Researcher: What surface does this 69-residue minibinder cover on its target, a Cyanovirin-N domain-containing protein from Pleosporales?

The target sequence is MSDTTDSHTMYTPTTTASEHTLPGTLSDYYYPEREEAVPAQIPRHGCTYILRATSCDDDSVLTLVNGSVVLAARDTTHGSIYWECVETQGWLGWRNCSSNRFLCHDGNGRLKCTAELGSGWRQFTVTPVPKGGYVMQMLDWWTLRPVVVDPEAGLRKLGRNGDKLSEGVVWEFIKVKP

The starting binder is SLAADVAEAERILANGTAEERRRDLKALMRSVARRTGDPFLYVEFLQATMKIAEARGLFEEVKPIIGEV

Folding the sequences together gives this model.
């Protein structure tokens, strides 16, 4: 059918088919109980999660420790690992439950947890990947950049030489019961 | 719709003083961000807007507006 295949600059939508088909009443932009292609583990506004990096060797979790955002082993970390999902204007945001500040980037690719609601580069979306889990992307000007691990610089929002969803950390969102 | 929002961005960029364009484009960007509910559609709107801005020689004028939204 299509002769000119478009695949070399991969842009993978959040869903593969009809995520934008919204039968019945939906209150959130990511409604994981829909029977469409959206996985049931999409974060929801008002819920608190542990964000587990399943693509990393030690299955570390997103952690705030002494003001720094890191990946740390859940069993040994003394940092704060609880993140509240807050949706605003179609974007996900992550509020650390200990600091009450939002996960953000500093414009230079580093993740920080210093933003207040309504300010800073704190806009996230999630994109499911074929083997399960999600890659998180952040708004950076007029593009989305995946959250990646730089071996020397740690967690950051940008790839070094371009946007490749396959380079993103793969996340599992573990809901914490109230 | 995306097409309608891009057409409005083009109308704004085709007219007015720099101050009027900045005011009106910022308002449009905030409205689109609020209404779309889909981050990928918002990014498509921004990319189309920046392409129009570049074609009109307004890229450096419009870029900082995105950071103010």
């Amino acid at each position: 059918m299509s002769d000119t295949t478009d695949s070399h600059t991969m842009y993978t939508p959040t869903t593969t088919a009809s995520e934008h088909t919204l039968p019945g009443t939906l209150s959130d932009y990511y409604y994981p109980e829909r029977e469409e292609a959206v996985p049931a583990q999409i974060p929801r506004h008002g819920c608190t999660y542990i964000l587990r990096a399943t693509s990393c060797d030690d299955d570390s979790v997103l952690t705030l420790v002494n003001g720094s955002v890191v990946l740390a082993a859940r069993d040994t970390t003394h940092g704060s690992i609880y993140w509240e999902c807050v949706e605003t204007q179609g974007w996900l945001g992550w509020r650390n439950c200990s600091s009450n500040r939002f996960l953000c980037h500093d414009g230079n690719g580093r993740l920080k947890c210093t933003a207040e609601l309504g300010s800073g580069w704190r806009q996230f979306t999630v994109t499911p990947v074929p083997k399960g889990g999600y890659v998180m992307q952040m708004l950076d000007w007029w593009t989305l950049r995946p959250v990646v691990v730089d071996p020397e610089a740690g967690l950051r929002k940008l790839g070094r030489n371009g946007d490749k969803l396959s380079e993103g950390v793969v996340w599992e969102f573990i809901k914490v019961k109230p | 719709s995306l097409a309608a929002d891009v057409a409005e961005a083009e109308r704004i960029l085709a007219n007015g003083t720099a101050e009027e364009r900045r005011r009106d484009l910022k308002a449009l960007m905030r409205s689109v961000a609020r209404r779309t509910g889909d981050p990928f559609l918002y990014v498509e709107f921004l990319q189309a807007t920046m392409k129009i801005a570049e074609a009109r020689g307004l890229f450096e004028e419009v870029k900082p507006i995105i950071g103010e939204v």

Modeller: It covers a largely nonpolar patch, formed by the target's W91, T125 and L144 on strands and W141 and W142 in a loop. The binder's third helix lies across it, and the fourth meets the loop tryptophans. All structures and binding outcomes here are computed, with nothing measured in an experiment.

Researcher: The first step is Y42T, in the binder's third helix. What does the tyrosine do?

Modeller: It only grazes the target's W91 and L139. The mutation is predicted to weaken binding greatly, and the model cannot place the variant reliably. Such light contacts don't explain that; perhaps the ring supports the binder's own fold.

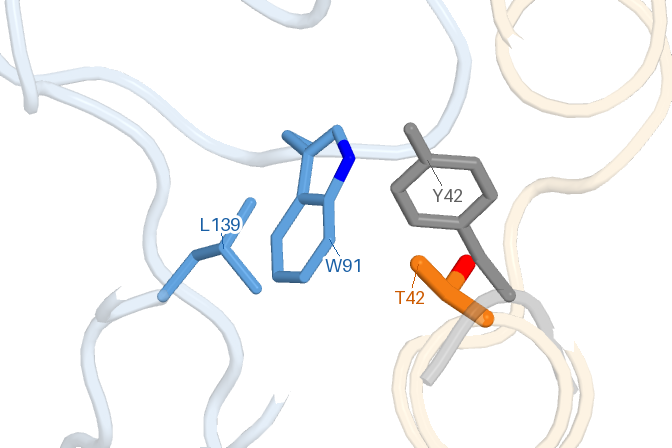
Y42T is overlaid near target W91 and L139, with the old side chain gray, the new one orange and target residues blue. Each close-up shows one of several predicted models, with close polar atoms joined by dashes; the discussion ignores those that don't recur across predictions.

Researcher: What about V43T, next door?

Modeller: V43 rests against the target's L144. With threonine, the design is far less likely to bind, by the model, and has no dependable pose. The two side chains are nearly the same shape, so the likely cost is putting a hydroxyl, which prefers water or a hydrogen-bond partner, against leucine.

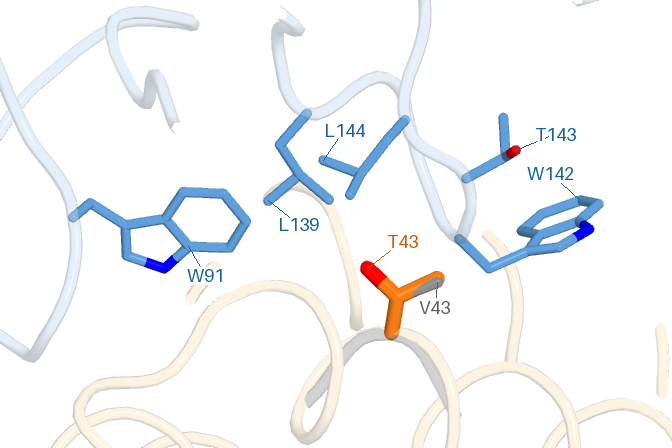
V43T is overlaid beside target W91, L139 and L144.

Researcher: And F59W, in the fourth helix?

Modeller: F59 lies against the target's W142. Tryptophan is predicted to weaken binding. It reaches target L139 as well as W142, but the binder sits differently, suggesting that the larger ring doesn't fit the original arrangement.

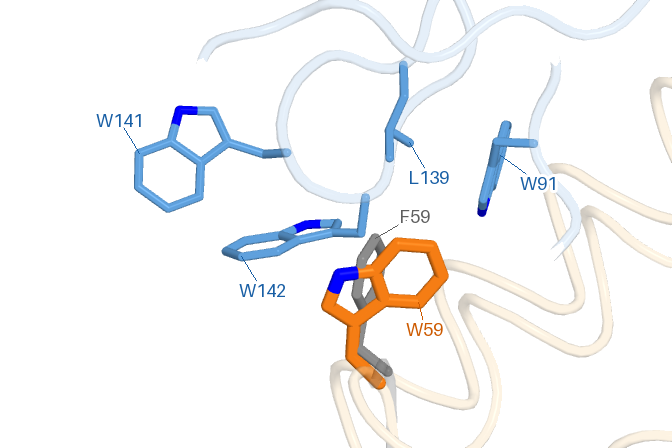
F59W is shown with target W91, L139, W141 and W142.

Researcher: How does K63S fare, a turn further along?

Modeller: The lysine leans on the target's W141 and W142. Serine makes binding much less likely, by the model, and no convincing complex emerges. Lysine has a long hydrocarbon stem that can cover aromatic rings, and serine is probably too short and polar to substitute.

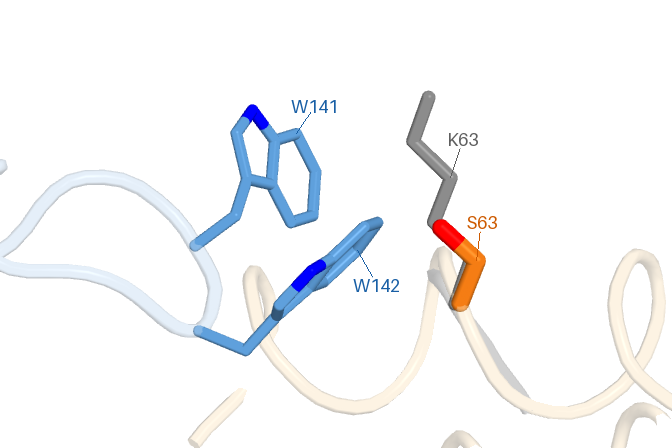
K63S is overlaid next to target W141 and W142.

Researcher: What happens with F40P, near the start of the third helix?

Modeller: F40 covers the target's T125 and L144. The prediction is a sharp weakening of binding, with the binder's position uncertain. Proline probably cannot fill the ring's space, and directly after the binder's P39 it may also distort the backbone.

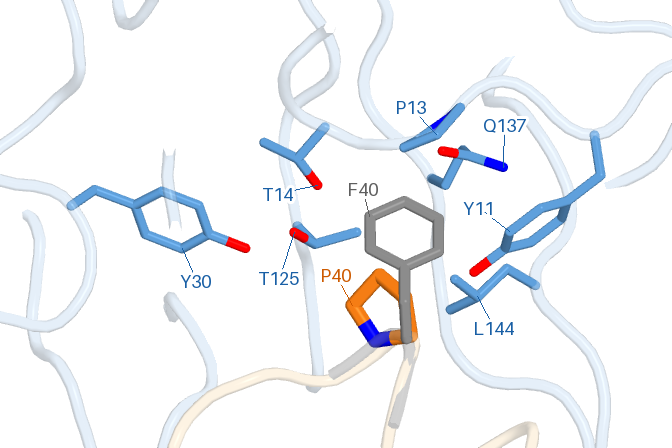
F40P is overlaid among target residues including T125, Q137 and L144.

Researcher: Back at position 43, what does V43N do?

Modeller: It replaces the valine touching target L144. By the model, this variant is far less likely to bind, and it finds no clear seat. As with threonine, a polar group seems poorly suited to this nonpolar spot.

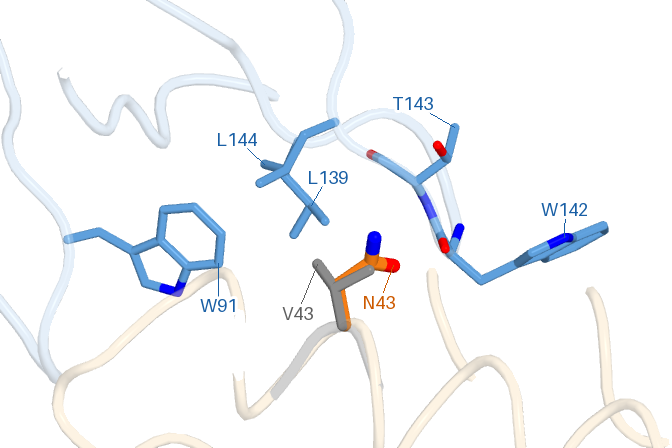
V43N is overlaid near target W91, L139 and L144.

Researcher: And M50F, further down that helix?

Modeller: M50 presses against the target's W142. Phenylalanine is predicted to weaken binding severely, leaving no trustworthy pose. Both residues are hydrophobic, but methionine can bend around a tryptophan where a rigid ring may collide with it.

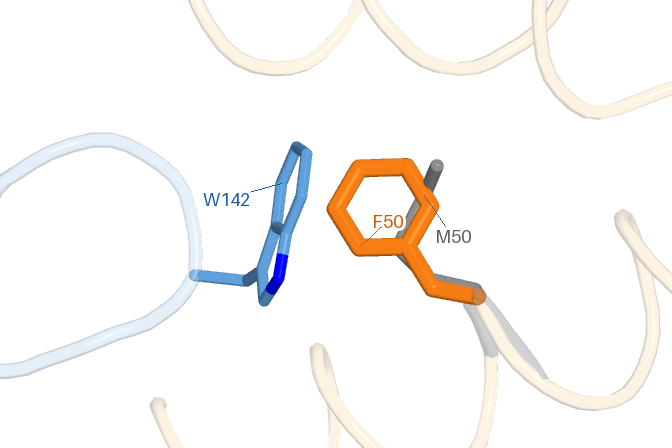
M50F is overlaid beside target W142.

Researcher: What does A33Q do in the second helix?

Modeller: The alanine just brushes the target's Q89. With glutamine, the design is more likely to bind, by the model, and it replaces the starting design as the incumbent, so A33Q carries forward. Q33 lightly touches target W91 as well as Q89. A longer polar side chain plausibly suits this edge of the patch, though such faint contacts are only a partial explanation.

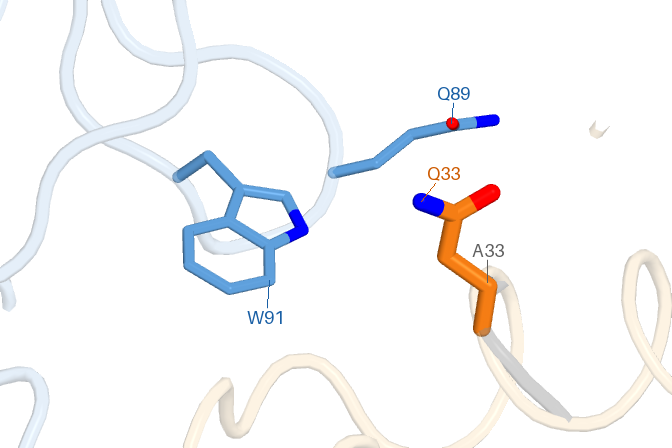
A33Q is shown with target Q89 and W91.

Researcher: On that incumbent, how does Y42V fare?

Modeller: Here Y42 only skims the target's W91. Binding is predicted to weaken greatly, even though valine sits more snugly against W91. Valine and threonine both remove the ring and branch close to the backbone, which helices tend to disfavor, so the cost may lie within the binder.

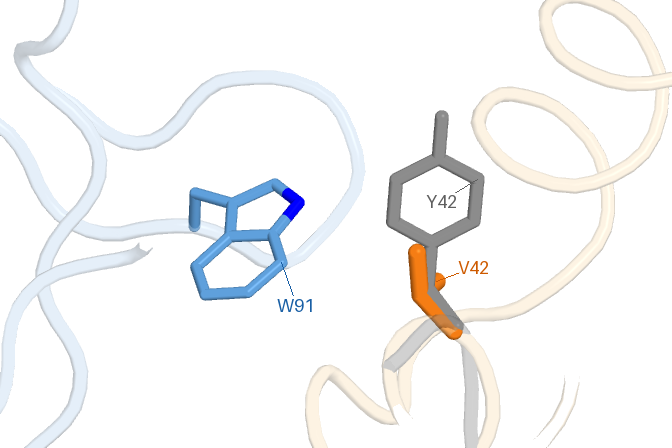
Y42V is shown beside target W91.

Researcher: What about P39L, where the third helix begins?

Modeller: P39 nestles against the target's G90, W91 and T125. The leucine variant is much less likely to bind, by the model. It keeps G90 and W91 but loses T125, and the binder shifts. Proline's compact ring probably allows a close approach that leucine obstructs.

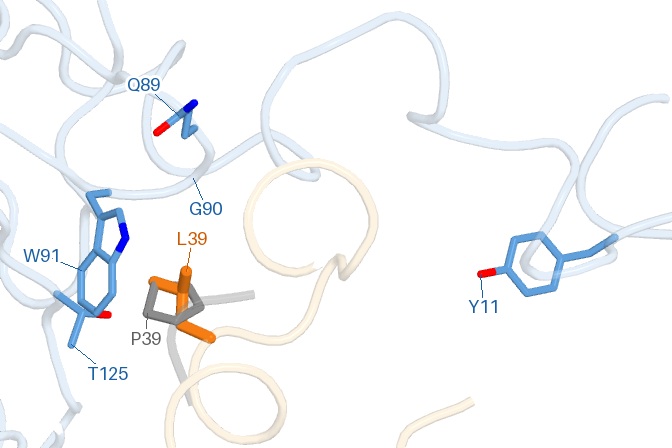
P39L is shown with target residues including G90, W91 and T125.

Researcher: How does M50I compare with the incumbent?

Modeller: The methionine it replaces lies on target W142. A large weakening of binding is predicted. Isoleucine touches target W142 and L144, but with the binder in another orientation. Together with phenylalanine, this suggests that the position needs a flexible, unbranched chain.

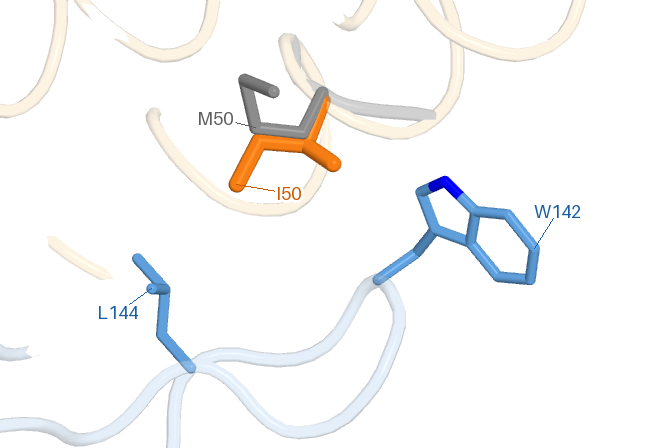
M50I is shown with target W142 and L144.

Researcher: And F40Y?

Modeller: This adds a hydroxyl to the ring resting on target T125 and L144. By the model, binding becomes far less likely. The binder docks differently, with Y40 against the target's L165 and S166 instead. The original site may have neither room nor a partner for the hydroxyl.

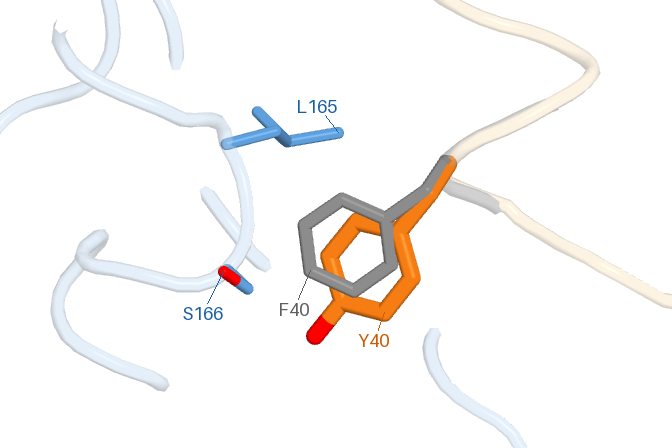
F40Y is shown near target L165 and S166.

Researcher: What comes of K63V?

Modeller: It removes the lysine lying along target W141 and W142. Predicted binding is about the same, and the incumbent keeps K63. Valine touches both tryptophans too, which suggests that nonpolar contact matters here more than charge.

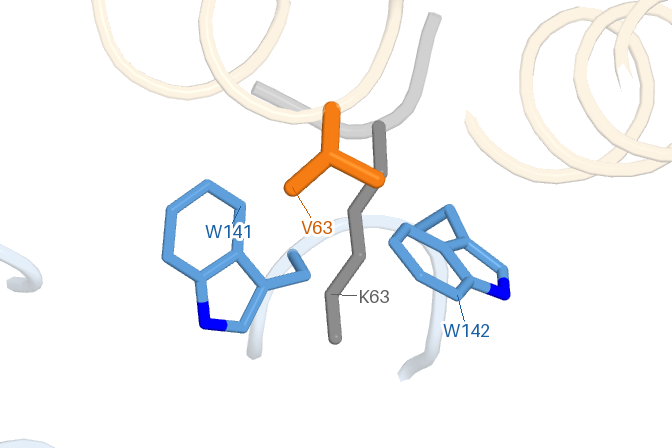
K63V is shown against target W141 and W142.

Researcher: What does the step to F40M bring?

Modeller: Again the phenylalanine starts on target T125 and L144. The variant is about as likely to bind, by the model, so F40 stays. Methionine retains L144 while giving up T125. A pliable hydrophobic chain can apparently stand in for the ring, hinting that L144 is the more important partner.

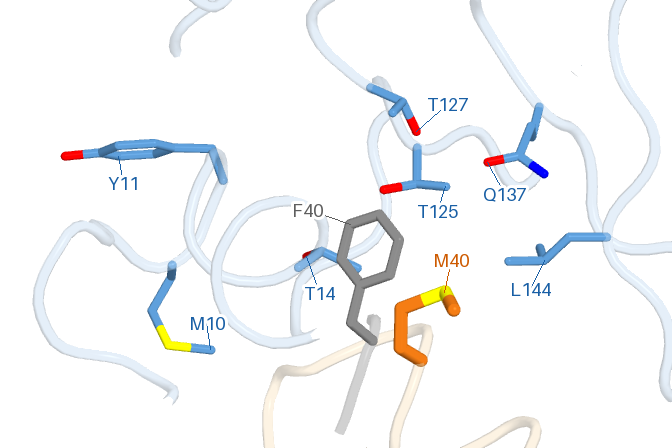
F40M is shown among target residues including T125, T127, Q137 and L144.

Researcher: And K63G?

Modeller: The lysine's partners are still target W141 and W142. Glycine is predicted to weaken binding drastically, and the model offers no reliable placement. It leaves no side chain to cover the rings and may loosen the helix. That fits serine and valine, since this position seems to need some hydrocarbon bulk.

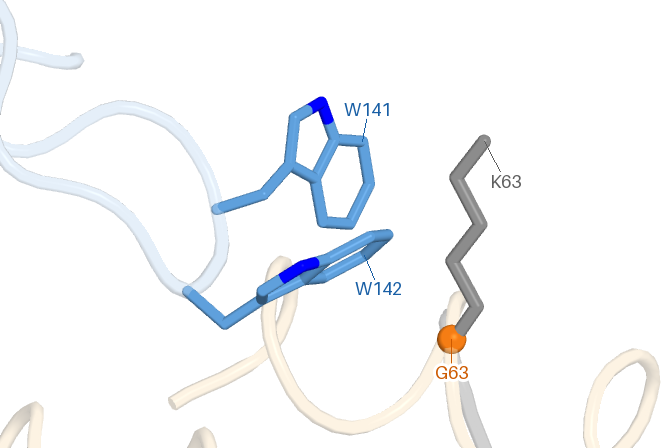
K63G is overlaid by target W141 and W142.

Researcher: How does V43A turn out?

Modeller: It shortens the valine that meets target L144. The design is much less likely to bind, by the model, and its pose is unresolved. Alanine is nonpolar and favors helices, so the likely problem is size. Taken with threonine and asparagine, it suggests that this spot needs both volume and hydrophobicity.

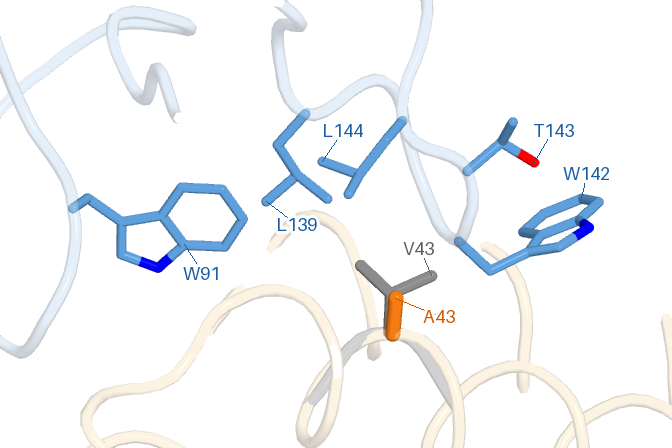
V43A is overlaid alongside target W91, L139 and L144.

Researcher: What about D38N, in the loop before the third helix?

Modeller: D38 has no consistent contact with the target. The mutation is predicted to strengthen binding, and it joins the incumbent. N38 only brushes the target's Q89, while the binder's Q33 gains a hydrogen bond to target Q123. Removing the negative charge may let the loop and neighboring helix settle more favorably, so the benefit could be indirect.

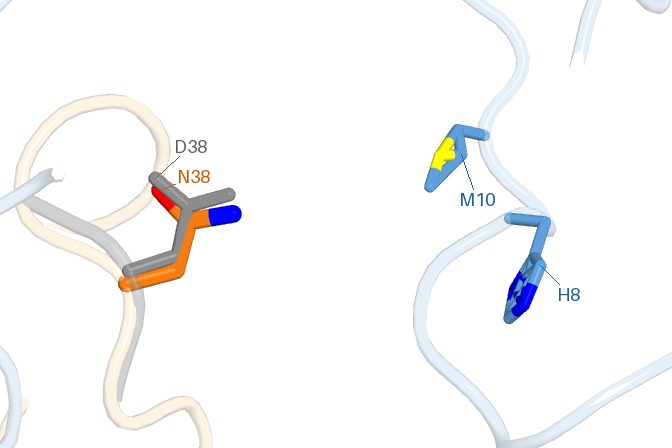
D38N is shown with target H8 and M10.

Researcher: Which design is best overall?

Modeller: The one carrying A33Q and D38N, which is far more likely to bind than the starting design, by the model. Its interface is predicted with confidence.

Its sequence is SLAADVAEAERILANGTAEERRRDLKALMRSVQRRTGNPFLYVEFLQATMKIAEARGLFEEVKPIIGEV

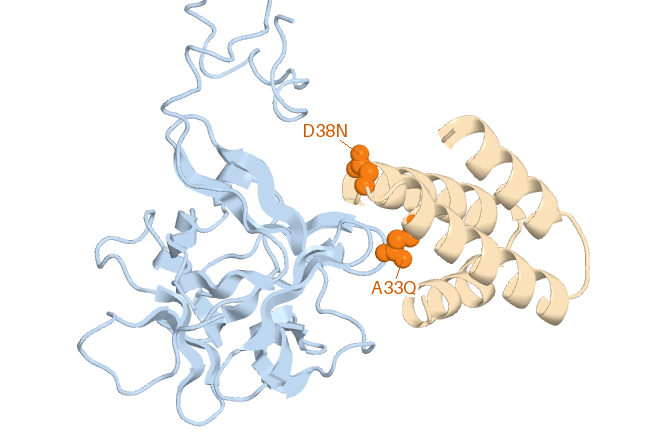
The whole complex shows the target in pale blue and the binder in pale orange, with the A33Q and D38N side chains as orange spheres.

Researcher: So what does this target want from a binder?

Modeller: The predictions favor a closely fitted nonpolar center. Over the target's strands, that means compact P39 against G90, W91 and T125, phenylalanine or methionine at binder position 40 against L144, and V43 against W91 and L144.

The target's W142 is surrounded by the binder's L46, Q47, M50, F59, K63 and I66, with Q47 hydrogen-bonding to its backbone and the last two also covering target W141. The model prefers flexible methionine at 50, phenylalanine over tryptophan at 59, and the hydrocarbon of lysine or valine at 63. L46, Q47 and I66 are never mutated, so their roles rest on modelled contacts alone.

At the rim, the predictions favor neutral amides: N38 in the binder's loop, and Q33, which in the final complex lies against target W91 and hydrogen-bonds to it and to Q123.

They disfavor polar or smaller residues at 43, serine or glycine at 63, leucine at 39, proline or tyrosine at 40, and phenylalanine or isoleucine at 50. They also favor keeping Y42 over threonine or valine, so a residue that hardly touches the target is not necessarily free to change.